The target, a globin domain-containing protein from Sphingomonadaceae, had this sequence: MTPHQINLVKTTFVYALPISDAVAADFYDRLFAACPHLRKLFAMDMTAQRQKLMMTLTAIVADLDNLDQLVPMVAELARRHVGYGARDEHYAPVGAALVETLRNALGPRFTSDVEAAWGAAYGLLSSAMIQATRKAA

The starting design, a 77-residue minibinder, had this one: KKSLIDLIGEFLEELAKHFPDLGKKAKKAFEIAKKQFPSRKFAKFFKKIIKLLLSIVKNEGISSDEFEEIKKKAEEI

Predicted complex (target, then binder):
Amino acid sequence: MTPHQINLVKTTFVYALPISDAVAADFYDRLFAACPHLRKLFAMDMTAQRQKLMMTLTAIVADLDNLDQLVPMVAELARRHVGYGARDEHYAPVGAALVETLRNALGPRFTSDVEAAWGAAYGLLSSAMIQATRKAA
Amino acid sequence: KKSLIDLIGEFLEELAKHFPDLGKKAKKAFEIAKKQFPSRKFAKFFKKIIKLLLSIVKNEGISSDEFEEIKKKAEEI
């Protein structure tokens, strides 16, 4: 990722924060519409899950330019998701749901450059998470 | 004797002087998070937001004097 792409991700994430619960709700609605069988991996009450999603995204976005902090955080996240039953095949639909959620939330601010920046950030995150699960073996 | 809430408010006012749109969004996020989280979780969450905001403005080409004013407020938190 370039410094410009990192700054685009950080800035647009802040712009989404005032509606963070709605963003998280929209994300899960899109994910479950695309992958109905994933619903069983989550609790019936999604309130805490939506808050955890936004706290986790905040931490990741805040450290996108700080690999010393980002790498251990991603490895721990990957270990926890394997324990919950998440699989490598789930990362693509998660990424698609995230991008569409941000497109809806940001409206005109979600330019092609912003889309590319978020795609690069998610590509980095998902690759690191997959690699961390494989190295645990 | 300033509270965490007061210190964050001062930081957000300093930020908004230089970045009105970013500051407005951050202030809205602050009010929502304050209502949504217990004091412990709020502090943890919003300190990450402050780190994020500092990173954004450092890369936006403001003067080093302006950045240091914003950074000083963040360091008090």
């Amino acid at each position: 990722m370039t410094p410009h792409q990192i700054n685009l991700v950080k800035t647009t994430f802040v712009y989404a924060l005032p509606i963070s619960d709605a963003v998280a709700a929209d994300f899960y609605d899109r994910l479950f519409a695309a992958c109905p069988h994933l619903r069983k991996l989550f609790a019936m009450d999604m309130t805490a899950q939506r808050q955890k999603l936004m706290m986790t995204l905040t931490a990741i976005v805040a450290d996108l330019d700080n690999l010393d902090q980002l790498v251990p955080m991603v490895a721990e996240l990957a270990r926890r998701h394997v324990g919950y039953g998440a699989r490598d095949e789930h990362y693509a639909p998660v990424g698609a749901a995230l991008v569409e959620t941000l497109r809806n939330a940001l409206g005109p601010r979600f330019t092609s450059d912003v889309e590319a920046a978020w795609g690069a950030a998610y590509g980095l995150l998902s690759s690191a998470m997959i690699q961390a699960t494989r190295k645990a073996a | 004797k300033k509270s965490l809430i007061d210190l964050i408010g001062e930081f957000l006012e300093e930020l908004a002087k230089h970045f009105p749109d970013l500051g407005k969004k951050a202030k809205k996020a602050f009010e929502i998070a304050k209502k949504q989280f217990p004091s412990r979780k709020f502090a943890k969450f919003f300190k990450k937001i402050i780190k994020l905001l500092l990173s954004i403005v450092k890369n936006e080409g403001i003067s080093s004097d302006e950045f240091e004013e914003i950074k000083k407020k963040a360091e008090e938190i």

The site was mostly helical. The binder's second helix lay along the target's Val14, Tyr15, Leu17 and Pro18. Its third helix covered the target's Met55 and Thr58, set Leu52 into a largely nonpolar patch nearby, and met the target's charged Lys10 and Asp63. Every structure and binding effect described here was predicted by computer, and none was measured in a laboratory. Each candidate was made from the best binder so far, the baseline, and compared with it.

We began with L22F+A29I in the second helix, where Leu22 rested on the target's Val14 and Tyr15, and Ala29 on its Leu17. Predicted binding was far weaker. The binder could not be placed reliably, so there were no new contacts to inspect. Two larger side chains may have crowded a closely fitted face.

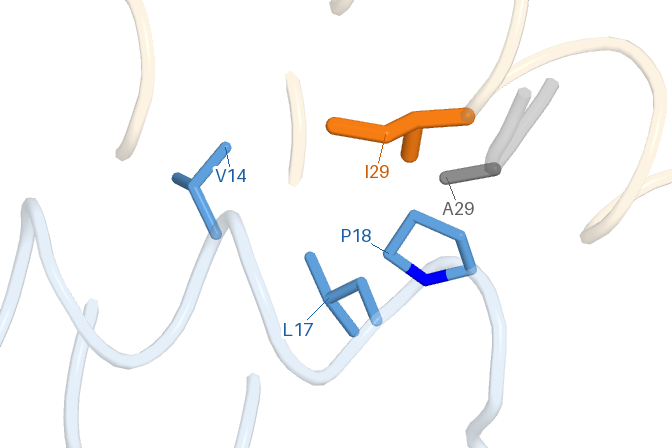
A29I near target Val14, Leu17 and Pro18, with the old side chain in gray, the new one in orange and target residues in blue. Only one of the repeated predictions is pictured each time, with dashes for its possible hydrogen bonds; the text goes by what most predictions agree on, which may be fewer bonds.

The next candidate, L22M+K28L, changed the same leucine along with Lys28, which lay against the target's Pro18. It left predicted binding about the same. Met22 only grazed the target's Val14, while Leu28 kept the proline contact. Leucine could plausibly do the same job as the hydrocarbon stem of lysine. The baseline stayed.

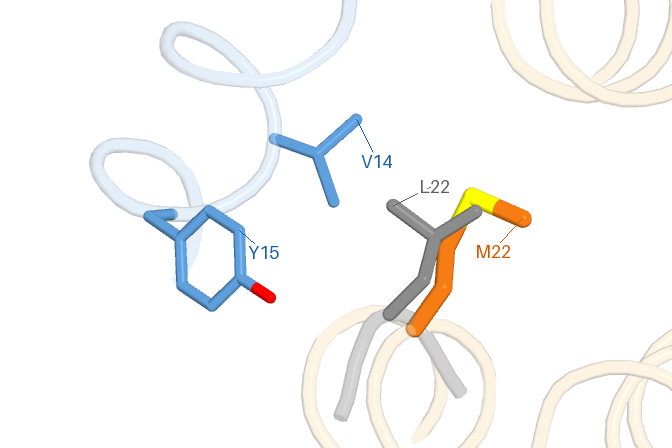
L22M beside target Val14 and Tyr15.

L22I+L53S replaced two leucines that both touched the target's Val14. The result was much weaker predicted binding, with no dependable model of the complex. Serine probably removed nonpolar cover from that valine, and isoleucine, branched near the backbone, may have fitted poorly too.

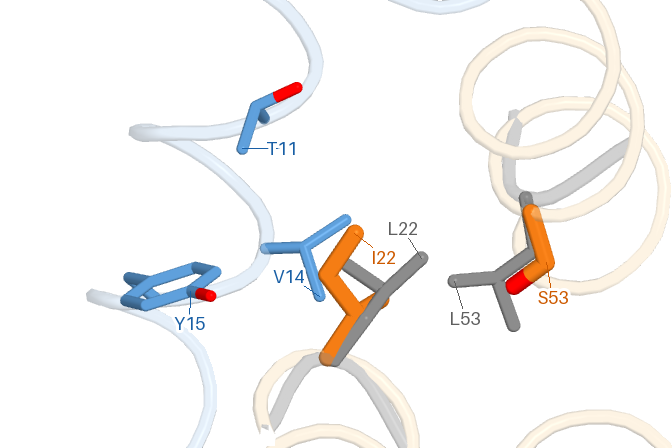
L22I+L53S laid onto the earlier design's pose, with target Thr11, Val14 and Tyr15.

Then came A33F+F37L. Ala33 had no steady partner, and Phe37, in the loop after the second helix, sat on the target's Gln51 and Met55. Predicted binding was far stronger. Phe33 now reached the target's Ser20, while Leu37 only brushed the glutamine and methionine. The new ring likely filled space that alanine had left open, although neither substitution was tested alone. Both were carried into the new baseline.

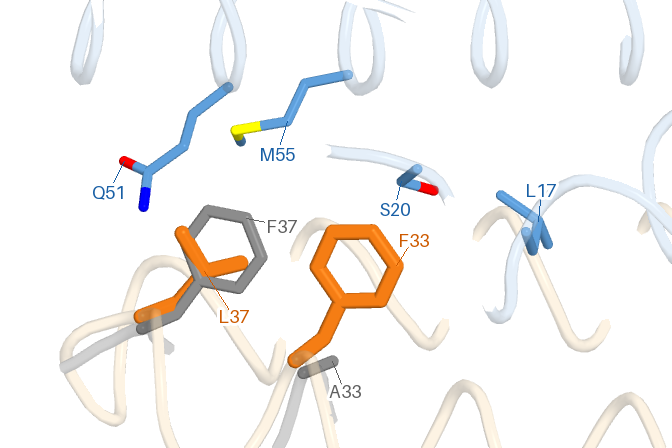
A33F+F37L among target Leu17, Ser20, Gln51 and Met55.

In I32F+L53F, the outgoing Ile32 had touched the target's Pro18, and Leu53 its Val14. This pair made predicted binding much weaker. Phe32 lay instead on the target's Ser20 and Asp21, and Phe53 stayed on the valine. The binder's Leu22 and Ile49 both lost contacts, suggesting that the added bulk disturbed neighboring packing.

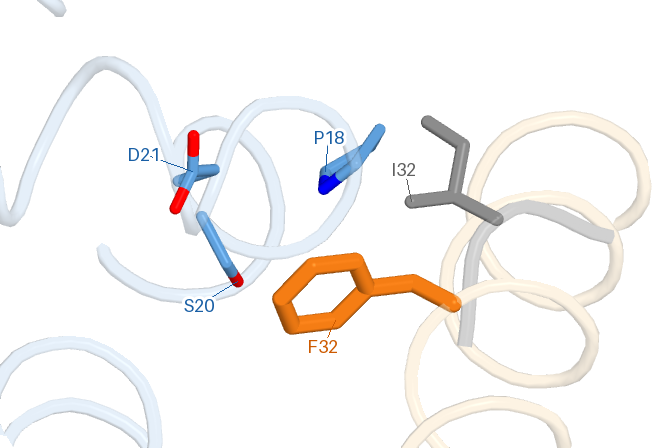
I32F with target Pro18, Ser20 and Asp21.

K25R+I56V altered Lys25, which lay along the target's Tyr15 and Pro18, and Ile56, which covered its Lys10 and Thr11. Predicted binding came out weaker. Arg25 kept both partners but sat near the target's Arg109, another positive charge. Val56 no longer reached the threonine, and the binder's Glu60 lost its hydrogen bond to the target's Asn7. Repulsion or shorter reach could each have contributed.

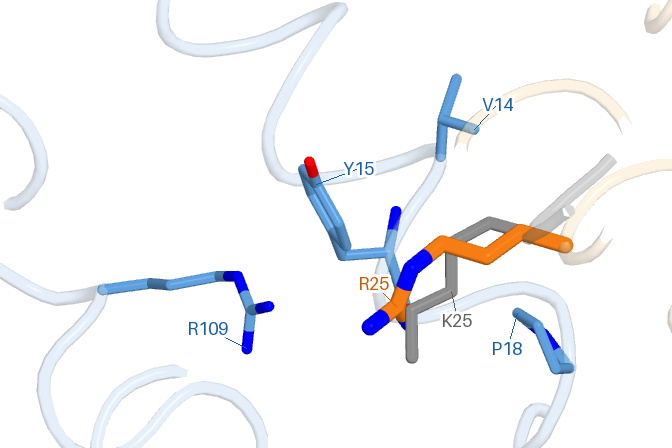
K25R with target Val14, Tyr15, Pro18 and Arg109.

I56V+N59D paired the same shortening of Ile56 with a change at Asn59, which grazed the target's Asn7. Again, predicted binding was weaker. Yet Val56 kept both partners this time, Asp59 still grazed the asparagine, and the binder's Asp21 gained polar contacts with the target's Tyr15 and Arg109. The contacts did not explain this loss.

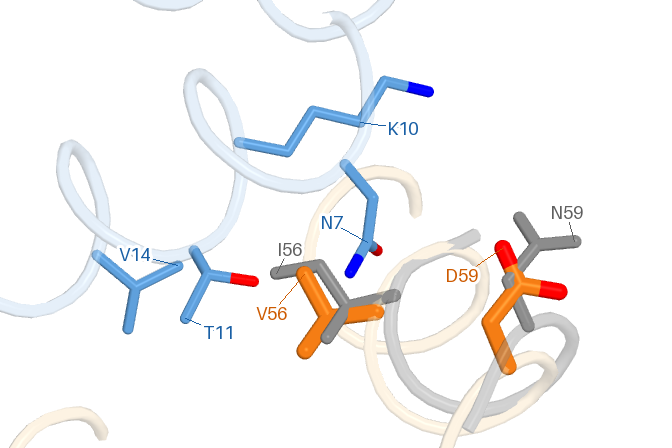
I56V+N59D near target Asn7, Lys10, Thr11 and Val14.

Next was Q36Y+L53I, at a glutamine that skimmed the target's Gln51 and the leucine on its Val14. Binding was predicted to be far weaker. Tyr36 made no closer contact, and Ile53 had no steady partner. Isoleucine weighs the same as leucine but branches differently, so shape may have mattered at position 53.

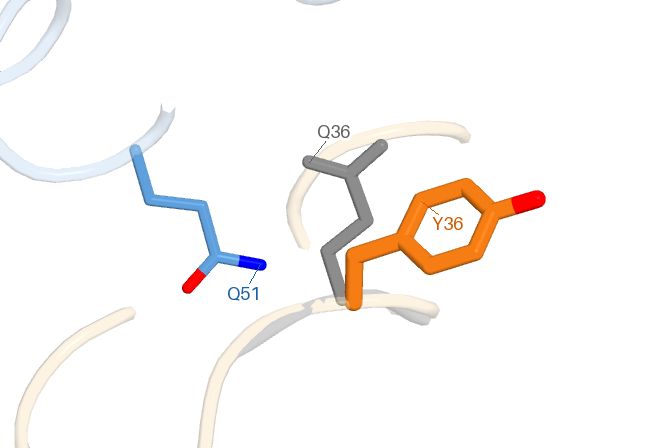
Q36Y beside target Gln51.

K25E+F33Y reversed the charge of Lys25, over the target's Tyr15 and Pro18, and added a hydroxyl to Phe33, on its Ser20. Predicted binding was essentially unchanged. Glu25 kept the same partners, and Tyr33 formed a hydrogen bond with the serine. Unless opposing effects cancelled, position 25 tolerated either charge and position 33 either ring. Neither substitution was kept.

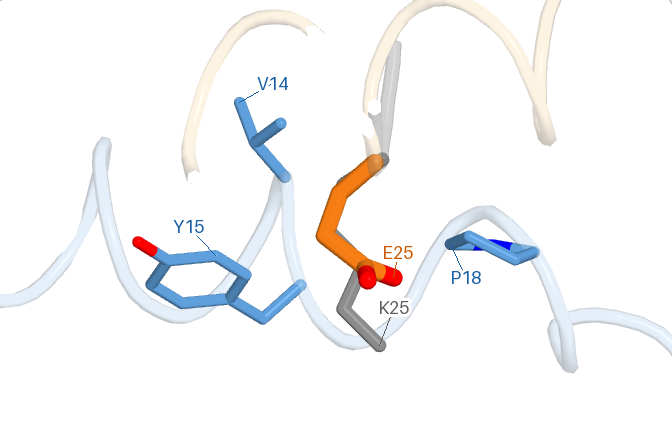
K25E with target Val14, Tyr15 and Pro18.

In the third helix, L53F+S55Q changed Leu53, on the target's Val14, and Ser55, hydrogen-bonded to its Lys10. Much weaker predicted binding followed. Both new residues held those contacts, but the binder's Leu22 and Ala29 lost packing, and its Phe33 moved from the target's Ser20 to Leu17, Met54 and Met55. A ring at 53 may have shifted how the second helix sat.

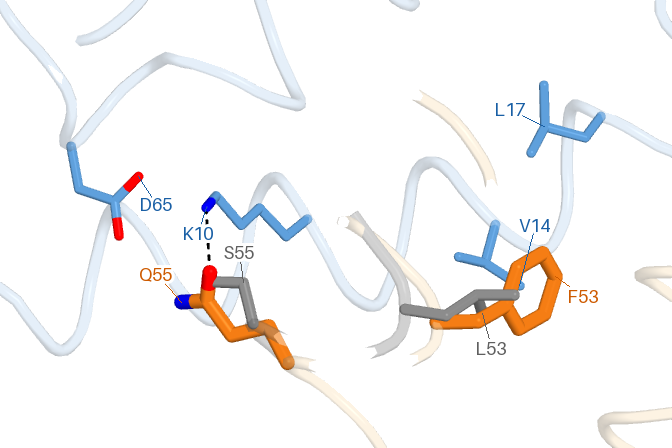
L53F+S55Q with target Lys10, Val14, Leu17 and Asp65.

D21Y+I56W put aromatic residues in place of Asp21, which lightly touched the target's Tyr15, and Ile56, on its Lys10 and Thr11. Predicted binding became far weaker, and no trustworthy arrangement of the complex emerged. Tryptophan may have been too large for that spot, though the tyrosine could have shared the blame.

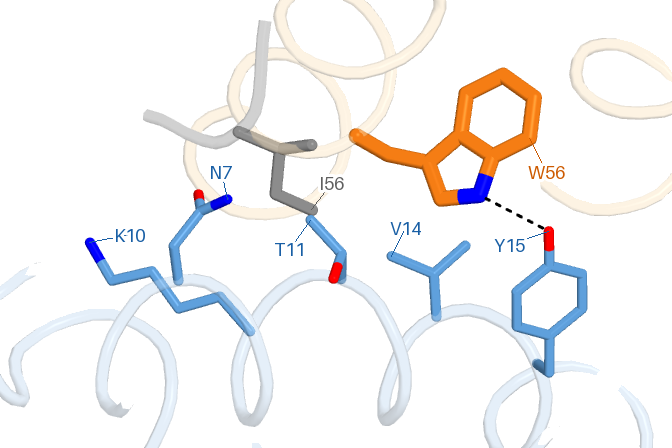
I56W near target Asn7, Lys10, Thr11, Val14 and Tyr15.

K28F+F33S added one ring and removed another. Lys28 had lain on the target's Pro18, and Phe33 on its Ser20. This candidate was much weaker in predicted binding. Phe28 retained the proline contact, but Ser33 found no steady partner, which supported the idea that position 33 needed a large side chain to reach across.

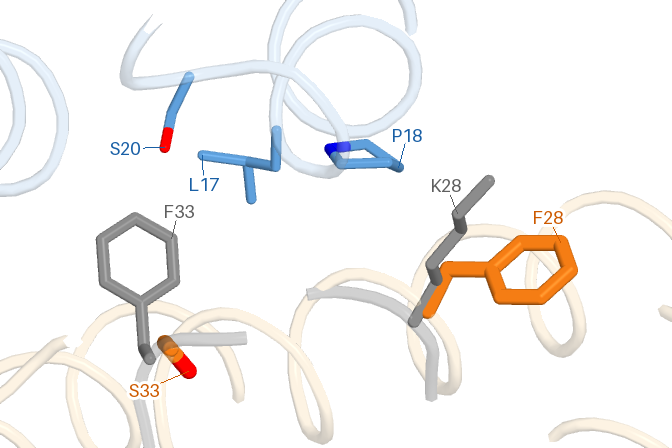
K28F+F33S with target Leu17, Pro18 and Ser20.

With A29L+K48R, the starting contacts were Ala29 on the target's Leu17 and Lys48 on its Ala59. The prediction was for far weaker binding. Arg48 kept its partner, and Leu29 touched both the target's Leu17 and Pro18. However, the binder's Lys25 lost that proline and its Phe33 lost the target's Ser20, as though the leucine had propped the helix away.

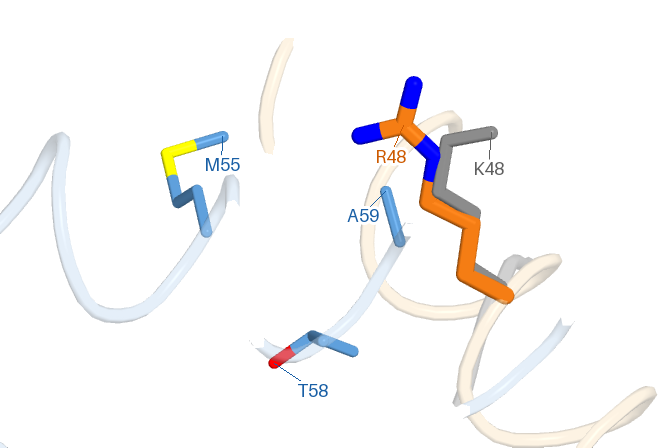
K48R near target Met55, Thr58 and Ala59.

F33V+K48I exchanged the ring on the target's Ser20 and the lysine on its Ala59 for branched aliphatic residues. Predicted binding proved much weaker. Ile48 covered the target's Thr58 and Ala59, but Val33 made no lasting contact, and the binder's Lys25 and Ile49 lost some packing. Like serine, valine was probably too short at 33.

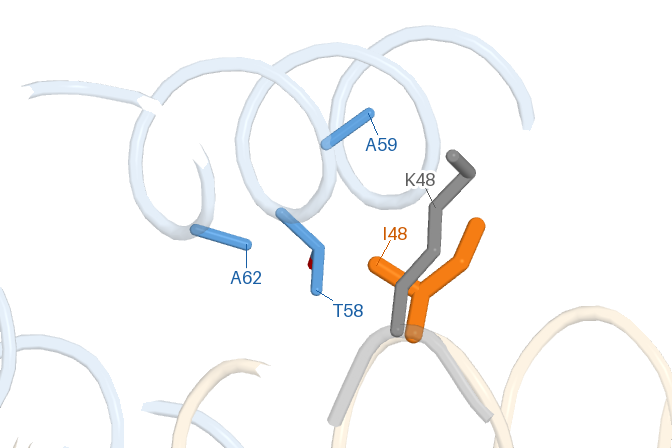
K48I with target Thr58, Ala59 and Ala62.

K1S+K41D replaced two binder lysines, one at the amino terminus and one in the third helix, neither in steady contact with the target. Predicted binding hardly moved. The new residues made no steady contact either, which likely explained the indifference, and the baseline was retained.

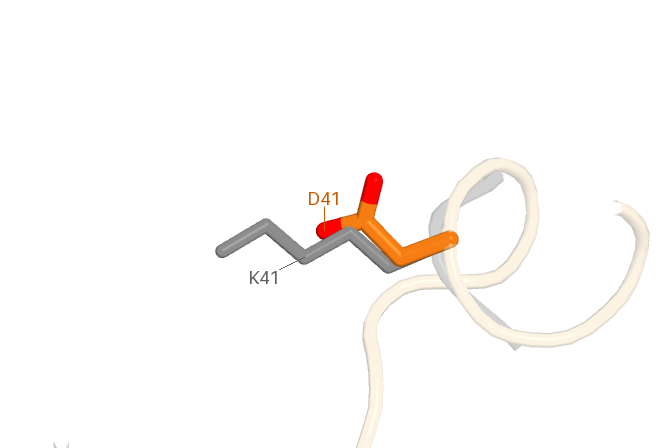
K41D, with no target residue close enough to draw.

D21E+F45M changed Asp21, at the edge of the target's Tyr15, and Phe45, on its Met55 and Thr58. Here predicted binding was stronger. Glu21 settled against the tyrosine and formed a salt bridge with the target's Arg109, plausibly through the reach of its extra methylene. Met45 kept both partners and added the target's Met54, perhaps because a flexible chain followed that surface better than a rigid ring. The binder's Phe33, Leu37 and Lys41 also gained packing. The two effects could not be separated, and both substitutions entered the baseline.

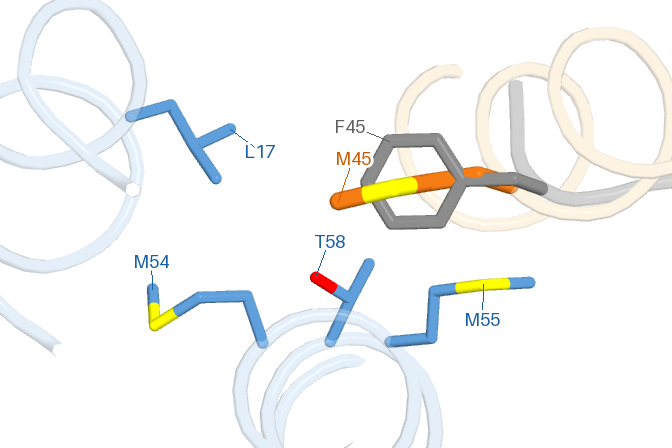
F45M among target Leu17, Met54, Met55 and Thr58.

A29G+I49V trimmed two binder residues that both rested on the target's Leu17. It gave far weaker predicted binding, and the binder's position became uncertain. Smaller side chains probably left that leucine poorly covered, and glycine may also have loosened the helix.

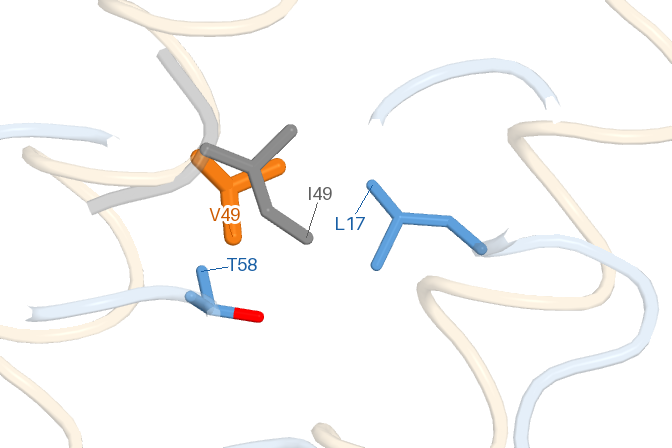
I49V beside target Leu17 and Thr58.

The best design overall therefore carried D21E+A33F+F37L+F45M. Its predicted binding was far stronger than that of the start, and its interface was modelled with confidence.

Its sequence was: KKSLIDLIGEFLEELAKHFPELGKKAKKAFEIFKKQLPSRKFAKMFKKIIKLLLSIVKNEGISSDEFEEIKKKAEEI

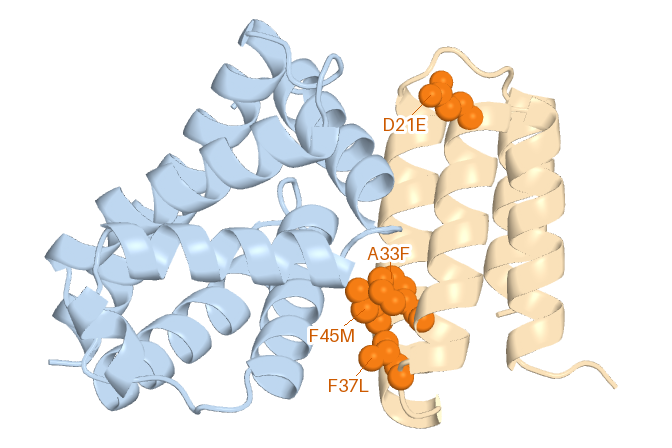
The whole final complex, with the target in pale blue, the binder in pale orange and the side chains of D21E+A33F+F37L+F45M as orange spheres.

So what did this target want? Substitutions always came in pairs, so lessons about single positions remained inferences. The predictions favored a closely fitted nonpolar center, with the binder's Leu22, Leu52 and Leu53 around the target's Val14, Ala29 and Ile49 on its Leu17, and Ile32 on its Pro18. They favored an aromatic ring at binder position 33 reaching the target's Ser20, together with leucine at 37, and a flexible methionine at 45, together with a glutamate at 21 facing the target's Arg109. Around that center, the best design kept Ile56 on the target's Lys10 and Thr11, Ser55 and Glu60 hydrogen-bonded to its Lys10 and Asn7, and Lys48 and Lys51 paired with its Asp63.

Some variation appeared tolerable, including methionine at binder position 22, glutamate at 25 and leucine at 28. The predictions went against candidates that enlarged or shrank Ala29, replaced Leu53 or Ile56, or put a small residue at 33. On this surface they favored added bulk where there seemed to be a gap to fill, and the existing size and shape where the fit was already close.